# Fitting an antibody to the loops of MsrB

One face of bacterial peptide methionine sulfoxide reductase MsrB poses a mixed chemical problem. Aromatic and sulfur-containing side chains lie among charged groups and loops of polar backbone, so a binder has to cover greasy surface without stranding the polar atoms beside it. Here, an antibody Fv was mutated against that face. Every statement about binding rests on computed structures and outcomes, not on experiments.

The target sequence: MREPTGSYNRPSDEELKKRLTARQYDVMCNNGTEAPYSSEYWDSDAEGIYVNAVTGEPLFTSYDKFSSGCGWPSFSKPIDEASIREKNDTSHGMVRTEVRSTGGDFHLGHVFTDGPEERGGLRYCINGAAIRFIPREDIEVEGYSYLLPYLKSREREAENKK

The starting antibody: VH: EVQLVESGGGLVKPGGSLKLSCAASGFDFSKYSMSWVRQSPEKRLEWVATIDVFIQEIYYPDSVKGRFTISRDNAKNTLYLQMSSLRSDDTAIYYCTRDGRDGKGMEYWGQGTILTVSS VL: DIVVTQSPKFMSTSAGDRVSITCKARQDVRNIINWYQQKPGQSPKLLIYRASNRHTGVPDRFTGSGSGTDFTLTISSVQSEDVADYFCQQHFGDTFTFGAGTKLELK

Folding the sequences together gives this model.
Amino acid sequence: MREPTGSYNRPSDEELKKRLTARQYDVMCNNGTEAPYSSEYWDSDAEGIYVNAVTGEPLFTSYDKFSSGCGWPSFSKPIDEASIREKNDTSHGMVRTEVRSTGGDFHLGHVFTDGPEERGGLRYCINGAAIRFIPREDIEVEGYSYLLPYLKSREREAENKK
Amino acid sequence: EVQLVESGGGLVKPGGSLKLSCAASGFDFSKYSMSWVRQSPEKRLEWVATIDVFIQEIYYPDSVKGRFTISRDNAKNTLYLQMSSLRSDDTAIYYCTRDGRDGKGMEYWGQGTILTVSS
Amino acid sequence: DIVVTQSPKFMSTSAGDRVSITCKARQDVRNIINWYQQKPGQSPKLLIYRASNRHTGVPDRFTGSGSGTDFTLTISSVQSEDVADYFCQQHFGDTFTFGAGTKLELK
């Protein structure tokens, strides 16, 4: 199974304003944070993957999603660490670690070290407006077949923990 | 058992300042978002500040933004509300709350401390 | 801010009666509506969270229902100890917005 060979490029700001909702644009392009519990994904148990809402770059799987007690989608790790860029964020008088997509340099959210130790200790707290969910049954049709071996491995791991 | 004990209320003239404290016990203080909620003499409840632990942000409604500052000291298990430019309509009972996880709202409330702003 | 409107403002009822209090949000808040009880001389206490879940120690006679914009708190058989003010609250956004309250009294 081959990965796509293309890069994930950032469209022009004019194209972004036309394509994105006001909420998506504020989050992804102006480093906004959506309100807690406002994302359709914060408490979703649906199986599949989450991709960059602009570029389609795969970012997270449902199997790495967990209930953290907060009002945003939370993940223990990305599909590929190379898809994520970390950056210091001091914008609220605190030091946090911002998470951006490597492809297109879009704001996604933040990562914290208070995640479950059994999952590696990290909590990726992601704006739902920055991602789009692709259901497990649509993976092949949407062009993500190369992820199936990885997803099957994650499925097996999730079932063994039950 | 969860306990929240507010203190520091009193009588203040308009334009004055006051700092409220909330002593917390019976839980791991550092793991919980905390809020201040006030109740007017007419019994209306109004949220006035939250300090969030999940994304480490602080929120205020427009009615107090720029005048009130919430802070916490995890080493002392204490929540604070610094209030300035006080007005008569800030007169209220001020409650400290431990906010619930998973959208539970204000799970535990203290007994409140009274602020009166009067000439 | 997401405005929530409670009705009725006052309710006078008899012990053993079934009563309902409604809370209407101006926009869809999914199920992020909480209910609080405040007895005379006391601070508020969480009663129901996320529309329908009873907080620890809340008697079975209290039930919450609804989703989206319309929510109801029902007391199936009112007791004398239920004399209180009741408040609904949304936490769907980055603010907490309370209803104006409902005062429940016994005849």

Antibody residues are marked HC (heavy chain) or LC (light chain), and unmarked residues belong to MsrB. Numbering is sequential along each chain. Each design was made from, and compared with, the best one so far, called the incumbent.

## HC glycine 103 to arginine, LC arginine 30 to serine

Initially, the backbone of HC Gly103 hydrogen-bonded to Tyr37, while LC Arg30 bonded to the Ser39 backbone and rested against Glu40. Replacing both was predicted to weaken binding greatly, and no reliable bound structure emerged. Arginine may have been too bulky for the glycine's place, though the lost LC contacts could also have mattered.

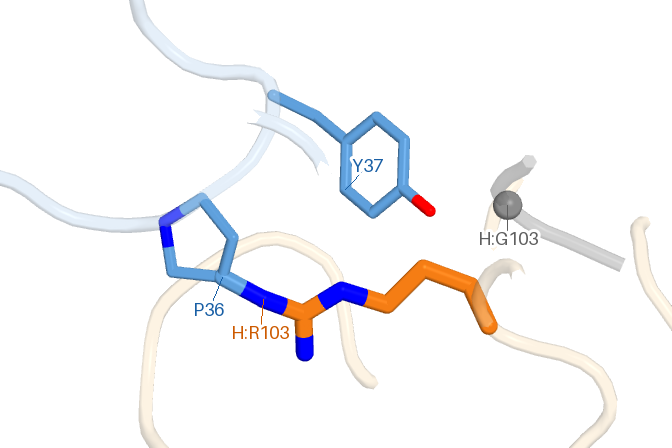
HC glycine 103 (gray) to arginine (orange), with the target's Pro36 and Tyr37 in blue. Here and below, any dashes link polar atoms that lie close in one sampled model; the discussion ignores those that don't recur across predictions.

## HC aspartate 102 to glutamate, LC glycine 93 to alanine

HC Asp102 lay against Gly69, their backbones hydrogen-bonded, and LC Gly93 grazed Ala35 and Pro36. Each mutation added just one carbon. Predicted binding weakened sharply, leaving the antibody's placement uncertain. The earlier contacts did not explain so large an effect.

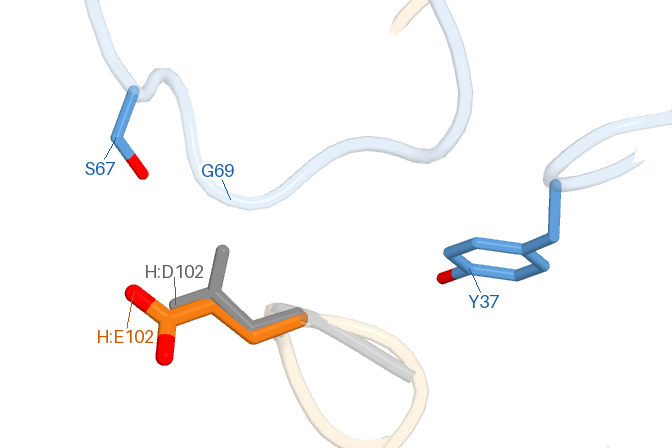
HC aspartate 102 to glutamate, near Tyr37, Ser67 and Gly69.

## HC glutamine 56 to leucine, LC aspartate 94 to tryptophan

HC Gln56 sat against Met94, Arg96 and Phe112, whereas LC Asp94 only brushed Ala35 and Pro36. This pair of mutations was predicted to strengthen binding, and both were carried forward.

HC Leu56 kept the same neighbors, offering the methionine and phenylalanine a nonpolar partner. LC Trp94 spread along the loop from Thr33 to Pro36 and reached Trp72. Burying more nonpolar surface probably helped, although neither mutation was tested alone.

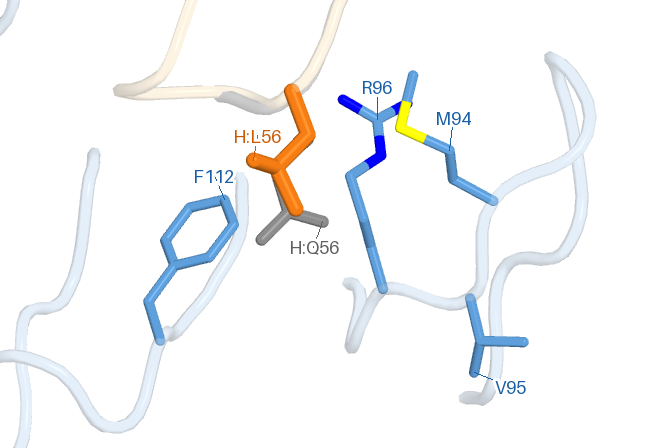
HC glutamine 56 to leucine, beside Met94, Arg96 and Phe112.

## HC aspartate 102 to tyrosine, HC glutamate 107 to aspartate

In the new incumbent, HC Asp102 bonded to the Gly69 backbone through both its side chain and its own backbone. HC Glu107 had no lasting target contact. The mutations were predicted to leave binding essentially unchanged and were not kept.

HC Tyr102 preserved the backbone bond and leaned on Ser67 and Gly69, perhaps offsetting the lost side-chain bond. HC Asp107 remained unengaged.

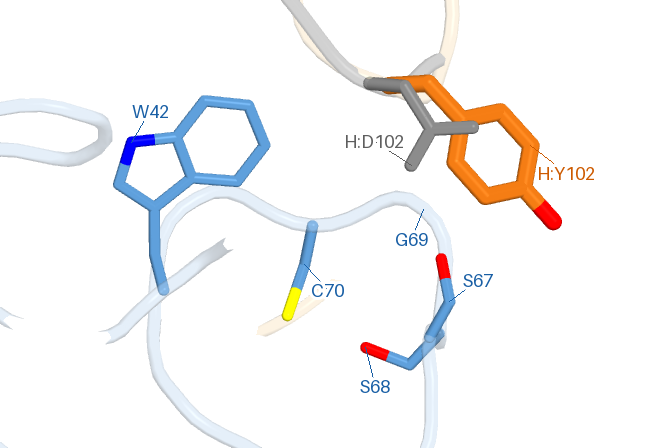
HC aspartate 102 to tyrosine, with Trp42 and the Ser67 to Cys70 stretch.

## LC phenylalanine 92 to leucine, LC tryptophan 94 to arginine

LC Phe92 covered Tyr37 and Ser38, and LC Trp94 spanned Thr33 through Pro36 and Trp72. Exchanging these rings was predicted to weaken binding severely, with no dependable model of the complex. Losing broad aromatic surfaces while bringing a charge toward alanine and proline was a plausible cause.

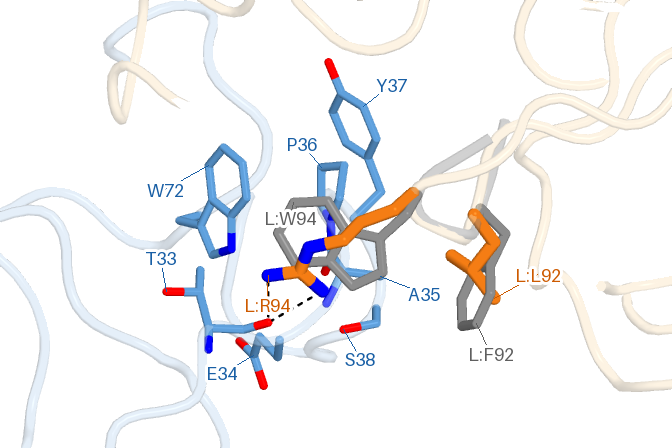
LC tryptophan 94 to arginine and LC phenylalanine 92 to leucine, with Thr33 through Ser38 and Trp72.

## HC glutamate 57 to histidine, LC arginine 30 to asparagine

HC Glu57 lay against Arg96 in a salt bridge. LC Arg30 touched Glu40 and, in this incumbent, bonded to the Ser38 backbone. Modelled binding weakened with these mutations.

HC His57 met Thr33 and hydrogen-bonded to Arg96, while LC Asn30 bonded to the Tyr37 backbone. These contacts probably could not repay the loss of complementary charges.

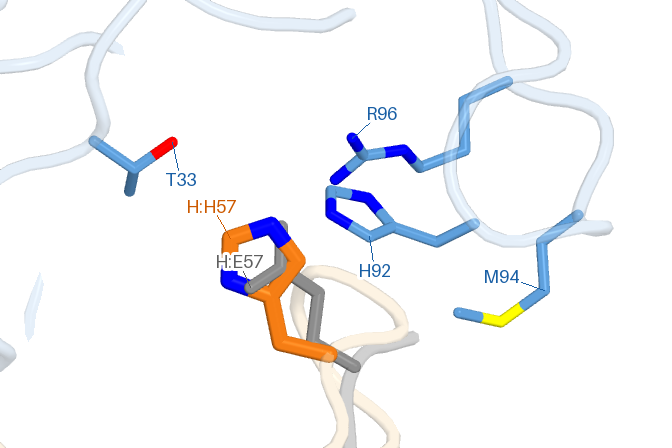
HC glutamate 57 to histidine, among Thr33, His92, Met94 and Arg96.

## HC glutamate 57 to tryptophan, LC tryptophan 94 to threonine

This design put a large ring in place of Arg96's salt-bridge partner and removed the one lying along Thr33 to Pro36. It was predicted to weaken binding greatly, and no trustworthy arrangement was found. Giving up both the charge pair and the loop cover may have been too costly.

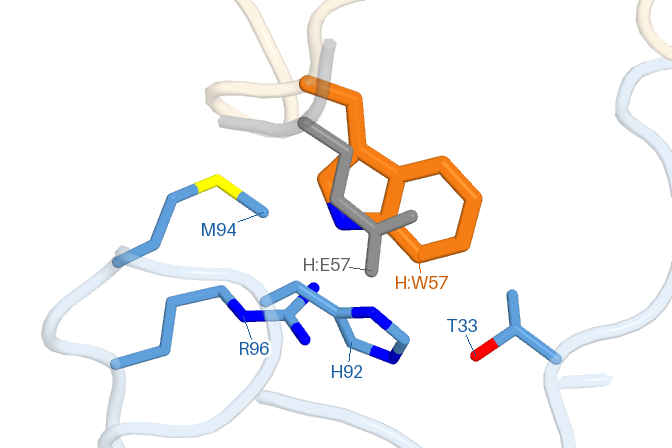
HC glutamate 57 to tryptophan, with Thr33, His92, Met94 and Arg96.

## HC arginine 101 to glutamate, LC arginine 30 to glycine

Both arginines hydrogen-bonded to target backbone, HC Arg101 at Ser68 and LC Arg30 at Ser38, and they touched Gly69 and Glu40 respectively. Removing them was predicted to weaken binding.

HC Glu101 kept only the Gly69 contact, LC Gly30 held nothing steadily, and HC Asp102 lost its side-chain bond to Gly69. A new backbone bond between LC Gly93 and Pro36 apparently fell short of compensating.

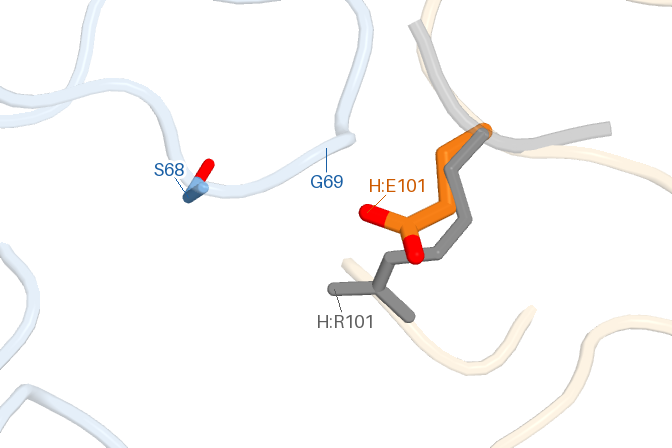
HC arginine 101 to glutamate, beside Ser68 and Gly69.

## LC histidine 91 to threonine, LC glycine 93 to phenylalanine

LC His91 rested on Tyr37, and LC Gly93 skimmed Ala35 and Pro36. Together, the mutations were predicted to strengthen binding greatly, making this design the incumbent.

The new residues made only glancing contacts, LC Thr91 with Ala35, Pro36 and Ser38, and LC Phe93 with Arg23 and Ala35. Elsewhere, HC Asp52 met Trp72, HC Ile55 regained Cys125, and HC Glu57 bonded to Thr33. Meanwhile, Gly69 lost its contact with HC Arg101 and its bonds to HC Asp102. Local contacts did not explain the gain, which may have come from the whole antibody settling differently.

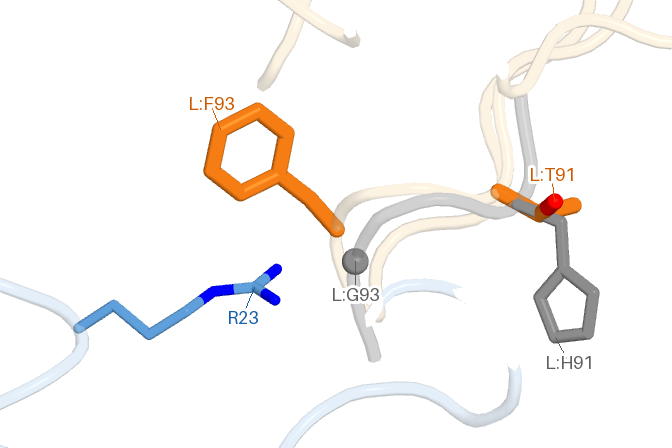
LC histidine 91 to threonine and LC glycine 93 to phenylalanine, overlaid near Arg23.

## HC glutamate 57 to phenylalanine, LC arginine 50 to serine

HC Glu57 now linked Thr33 and Arg96, while LC Arg50 lay against Trp42. Predicted binding was far weaker after these mutations, and the complex could not be modelled with confidence. Phenylalanine lacked glutamate's charge and hydrogen-bonding oxygens, and serine was probably too short to reach Trp42.

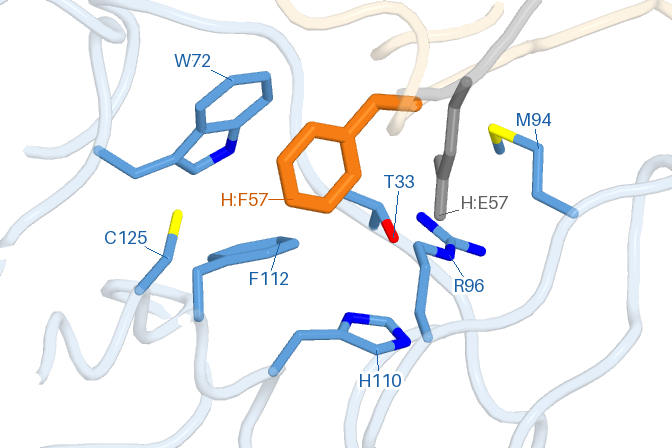
HC glutamate 57 to phenylalanine, with Thr33, Trp72, Arg96 and Phe112.

## HC isoleucine 55 to phenylalanine, LC phenylalanine 96 to glutamate

HC Ile55 nestled among Trp72, Phe112 and Cys125, its backbone bonded to Arg96. LC Phe96 lightly touched Ala35 and Pro36. The changes were predicted to weaken binding sharply.

HC Phe55 kept Trp72, Cys125 and the backbone bond but traded Phe112 for Thr33, Gly109 and His110. Other contacts appeared, including HC Phe54 with Trp72, yet HC Glu57 fitted less closely against Arg96, LC Arg50 left Trp42, and LC Phe92 lost its Ser38 bond. The larger ring may have displaced its neighbors, or the new LC charge may have unsettled the antibody itself.

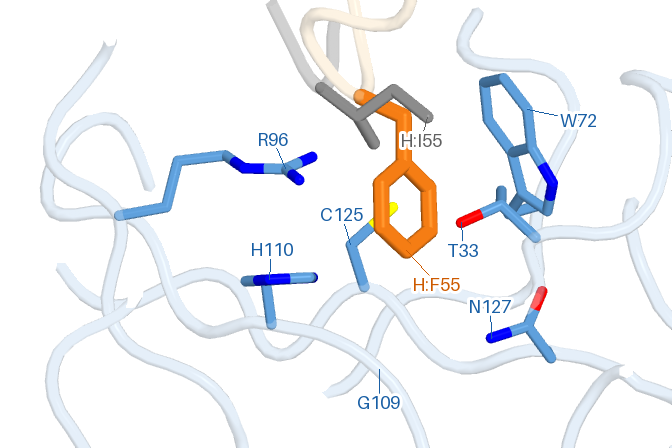
HC isoleucine 55 to phenylalanine, among Trp72, Arg96, His110 and Cys125.

## HC phenylalanine 54 to tyrosine, LC tryptophan 94 to alanine

HC Phe54 covered Gly69 and Cys70, its backbone bonded to Arg123. LC Trp94 lay along Glu34 to Pro36 and bonded to the Thr33 backbone. In the prediction, this pair of mutations weakened binding.

HC Tyr54 retained those contacts and added a bond to the Gly69 backbone, but LC Ala94 reached only Ala35. HC Glu57 swapped its Thr33 bond for one to His92, and HC Arg101 released Ser68. Reduced loop coverage was a likely cost, though the tyrosine could also have contributed.

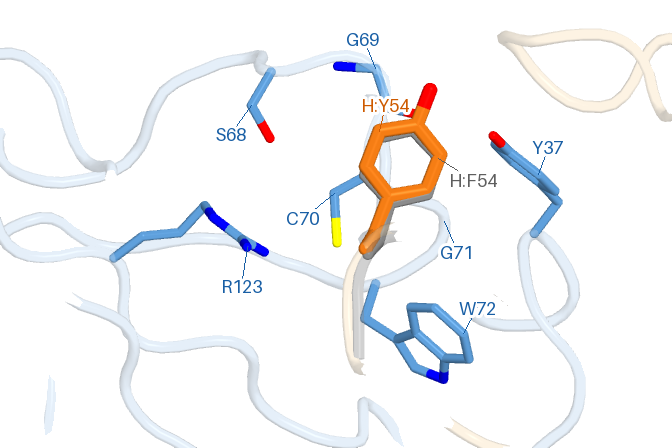
HC phenylalanine 54 to tyrosine, near Gly69, Cys70, Trp72 and Arg123.

## HC glycine 100 to aspartate, HC glycine 103 to methionine

Both glycines just grazed Tyr37, and HC Gly103 also brushed Trp42. Giving them side chains was predicted to weaken binding severely, with no convincing bound structure. As with the earlier arginine at HC position 103, the loop may have needed glycine's small size or backbone freedom.

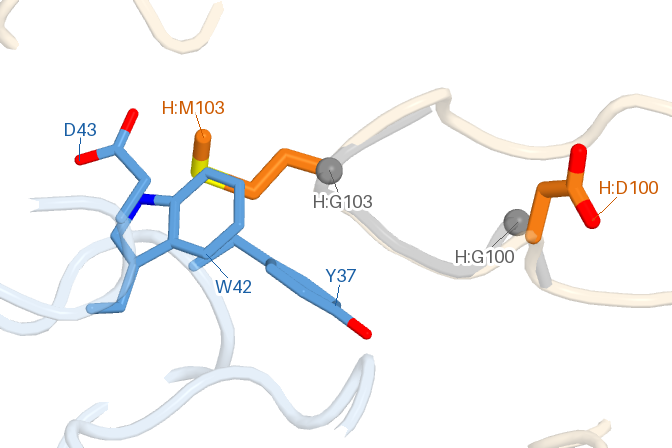
HC glycine 103 to methionine and HC glycine 100 to aspartate, overlaid near Tyr37, Trp42 and Asp43.

## HC tyrosine 59 to leucine, LC phenylalanine 92 to aspartate

HC Tyr59 scarcely reached Thr33. LC Phe92 pressed against Arg23 and Ser38 and bonded to both through its backbone. A large weakening of binding was predicted for this design.

LC Asp92 kept the backbone bonds and gained a salt bridge to Arg23, but lost the ring's packing. HC Leu59 had no stable partner, and HC Glu57 sat less snugly against Arg96. An extra charge pair apparently could not make up for removing the aromatic rings.

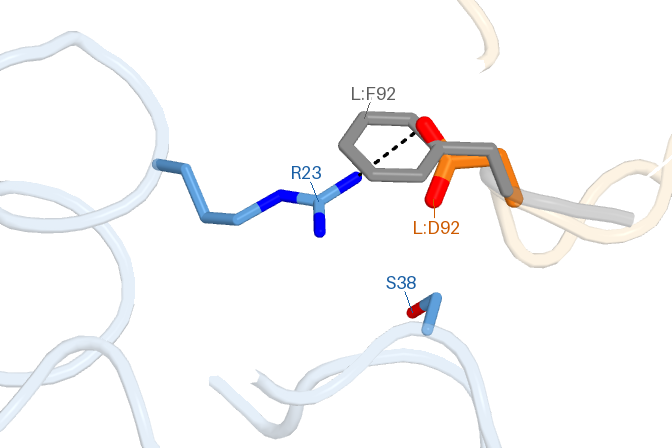
LC phenylalanine 92 to aspartate, beside Arg23 and Ser38.

## HC phenylalanine 54 to tyrosine, HC glutamate 57 to glutamine

HC Phe54 lay over Gly69 and Cys70, and HC Glu57 held Thr33 and Arg96. Adding a hydroxyl to one and neutralizing the other was predicted to weaken binding.

HC Gln57 hydrogen-bonded to both partners and touched His92, but the salt bridge was gone. HC Tyr54 again bonded to the Gly69 backbone, and HC Arg101 again lost Ser68. The missing charge probably hurt, and the tyrosine may have bought its bond at a neighbor's expense.

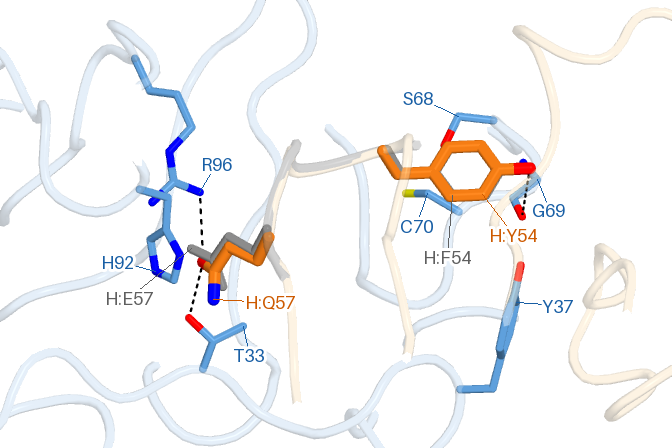
HC phenylalanine 54 to tyrosine and HC glutamate 57 to glutamine, with Thr33, Gly69, Cys70 and Arg96.

## What MsrB asked of a binder

The best design combined HC glutamine 56 to leucine with LC histidine 91 to threonine, LC glycine 93 to phenylalanine and LC aspartate 94 to tryptophan. It was predicted to bind far more strongly than the starting antibody, through a confidently modelled interface.

Its sequence: VH: EVQLVESGGGLVKPGGSLKLSCAASGFDFSKYSMSWVRQSPEKRLEWVATIDVFILEIYYPDSVKGRFTISRDNAKNTLYLQMSSLRSDDTAIYYCTRDGRDGKGMEYWGQGTILTVSS VL: DIVVTQSPKFMSTSAGDRVSITCKARQDVRNIINWYQQKPGQSPKLLIYRASNRHTGVPDRFTGSGSGTDFTLTISSVQSEDVADYFCQQTFFWTFTFGAGTKLELK

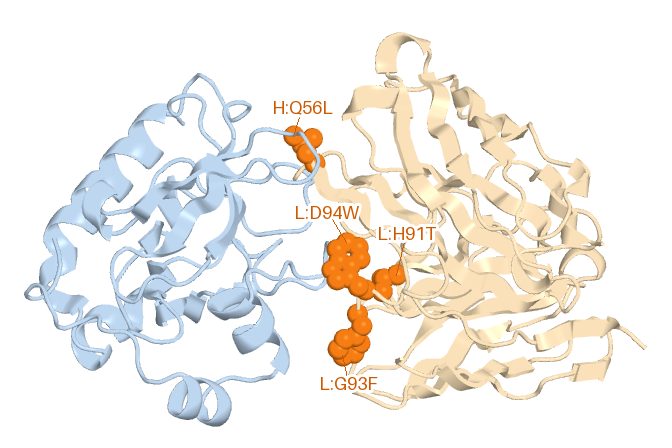
The final complex, with MsrB pale blue, the antibody pale orange and the mutated side chains as orange spheres.

The predictions favored a nonpolar run in the second HC binding loop: phenylalanine at 54 over Gly69 and Cys70, isoleucine at 55 among Trp72, Phe112 and Cys125, and leucine at 56 against Met94 and Phe112. Beside it, they favored negatively charged HC Glu57 opposite Arg96.

They also favored aromatic cover from LC Trp94 along Thr33 to Pro36 and from LC Phe92 at Arg23 and Ser38, with LC Thr91 and LC Phe93 perhaps helping indirectly as a pair. Long arginines completed the interface, HC Arg101 and LC Arg30 reaching target backbone and LC Arg50 meeting Trp42.

Because mutations came in pairs, single-position lessons remained inferences. Within that limit, the predictions argued against removing the charge of HC Glu57, replacing the rings of LC Phe92 or LC Trp94, shortening those arginines, or putting a bulky residue in place of HC Gly103.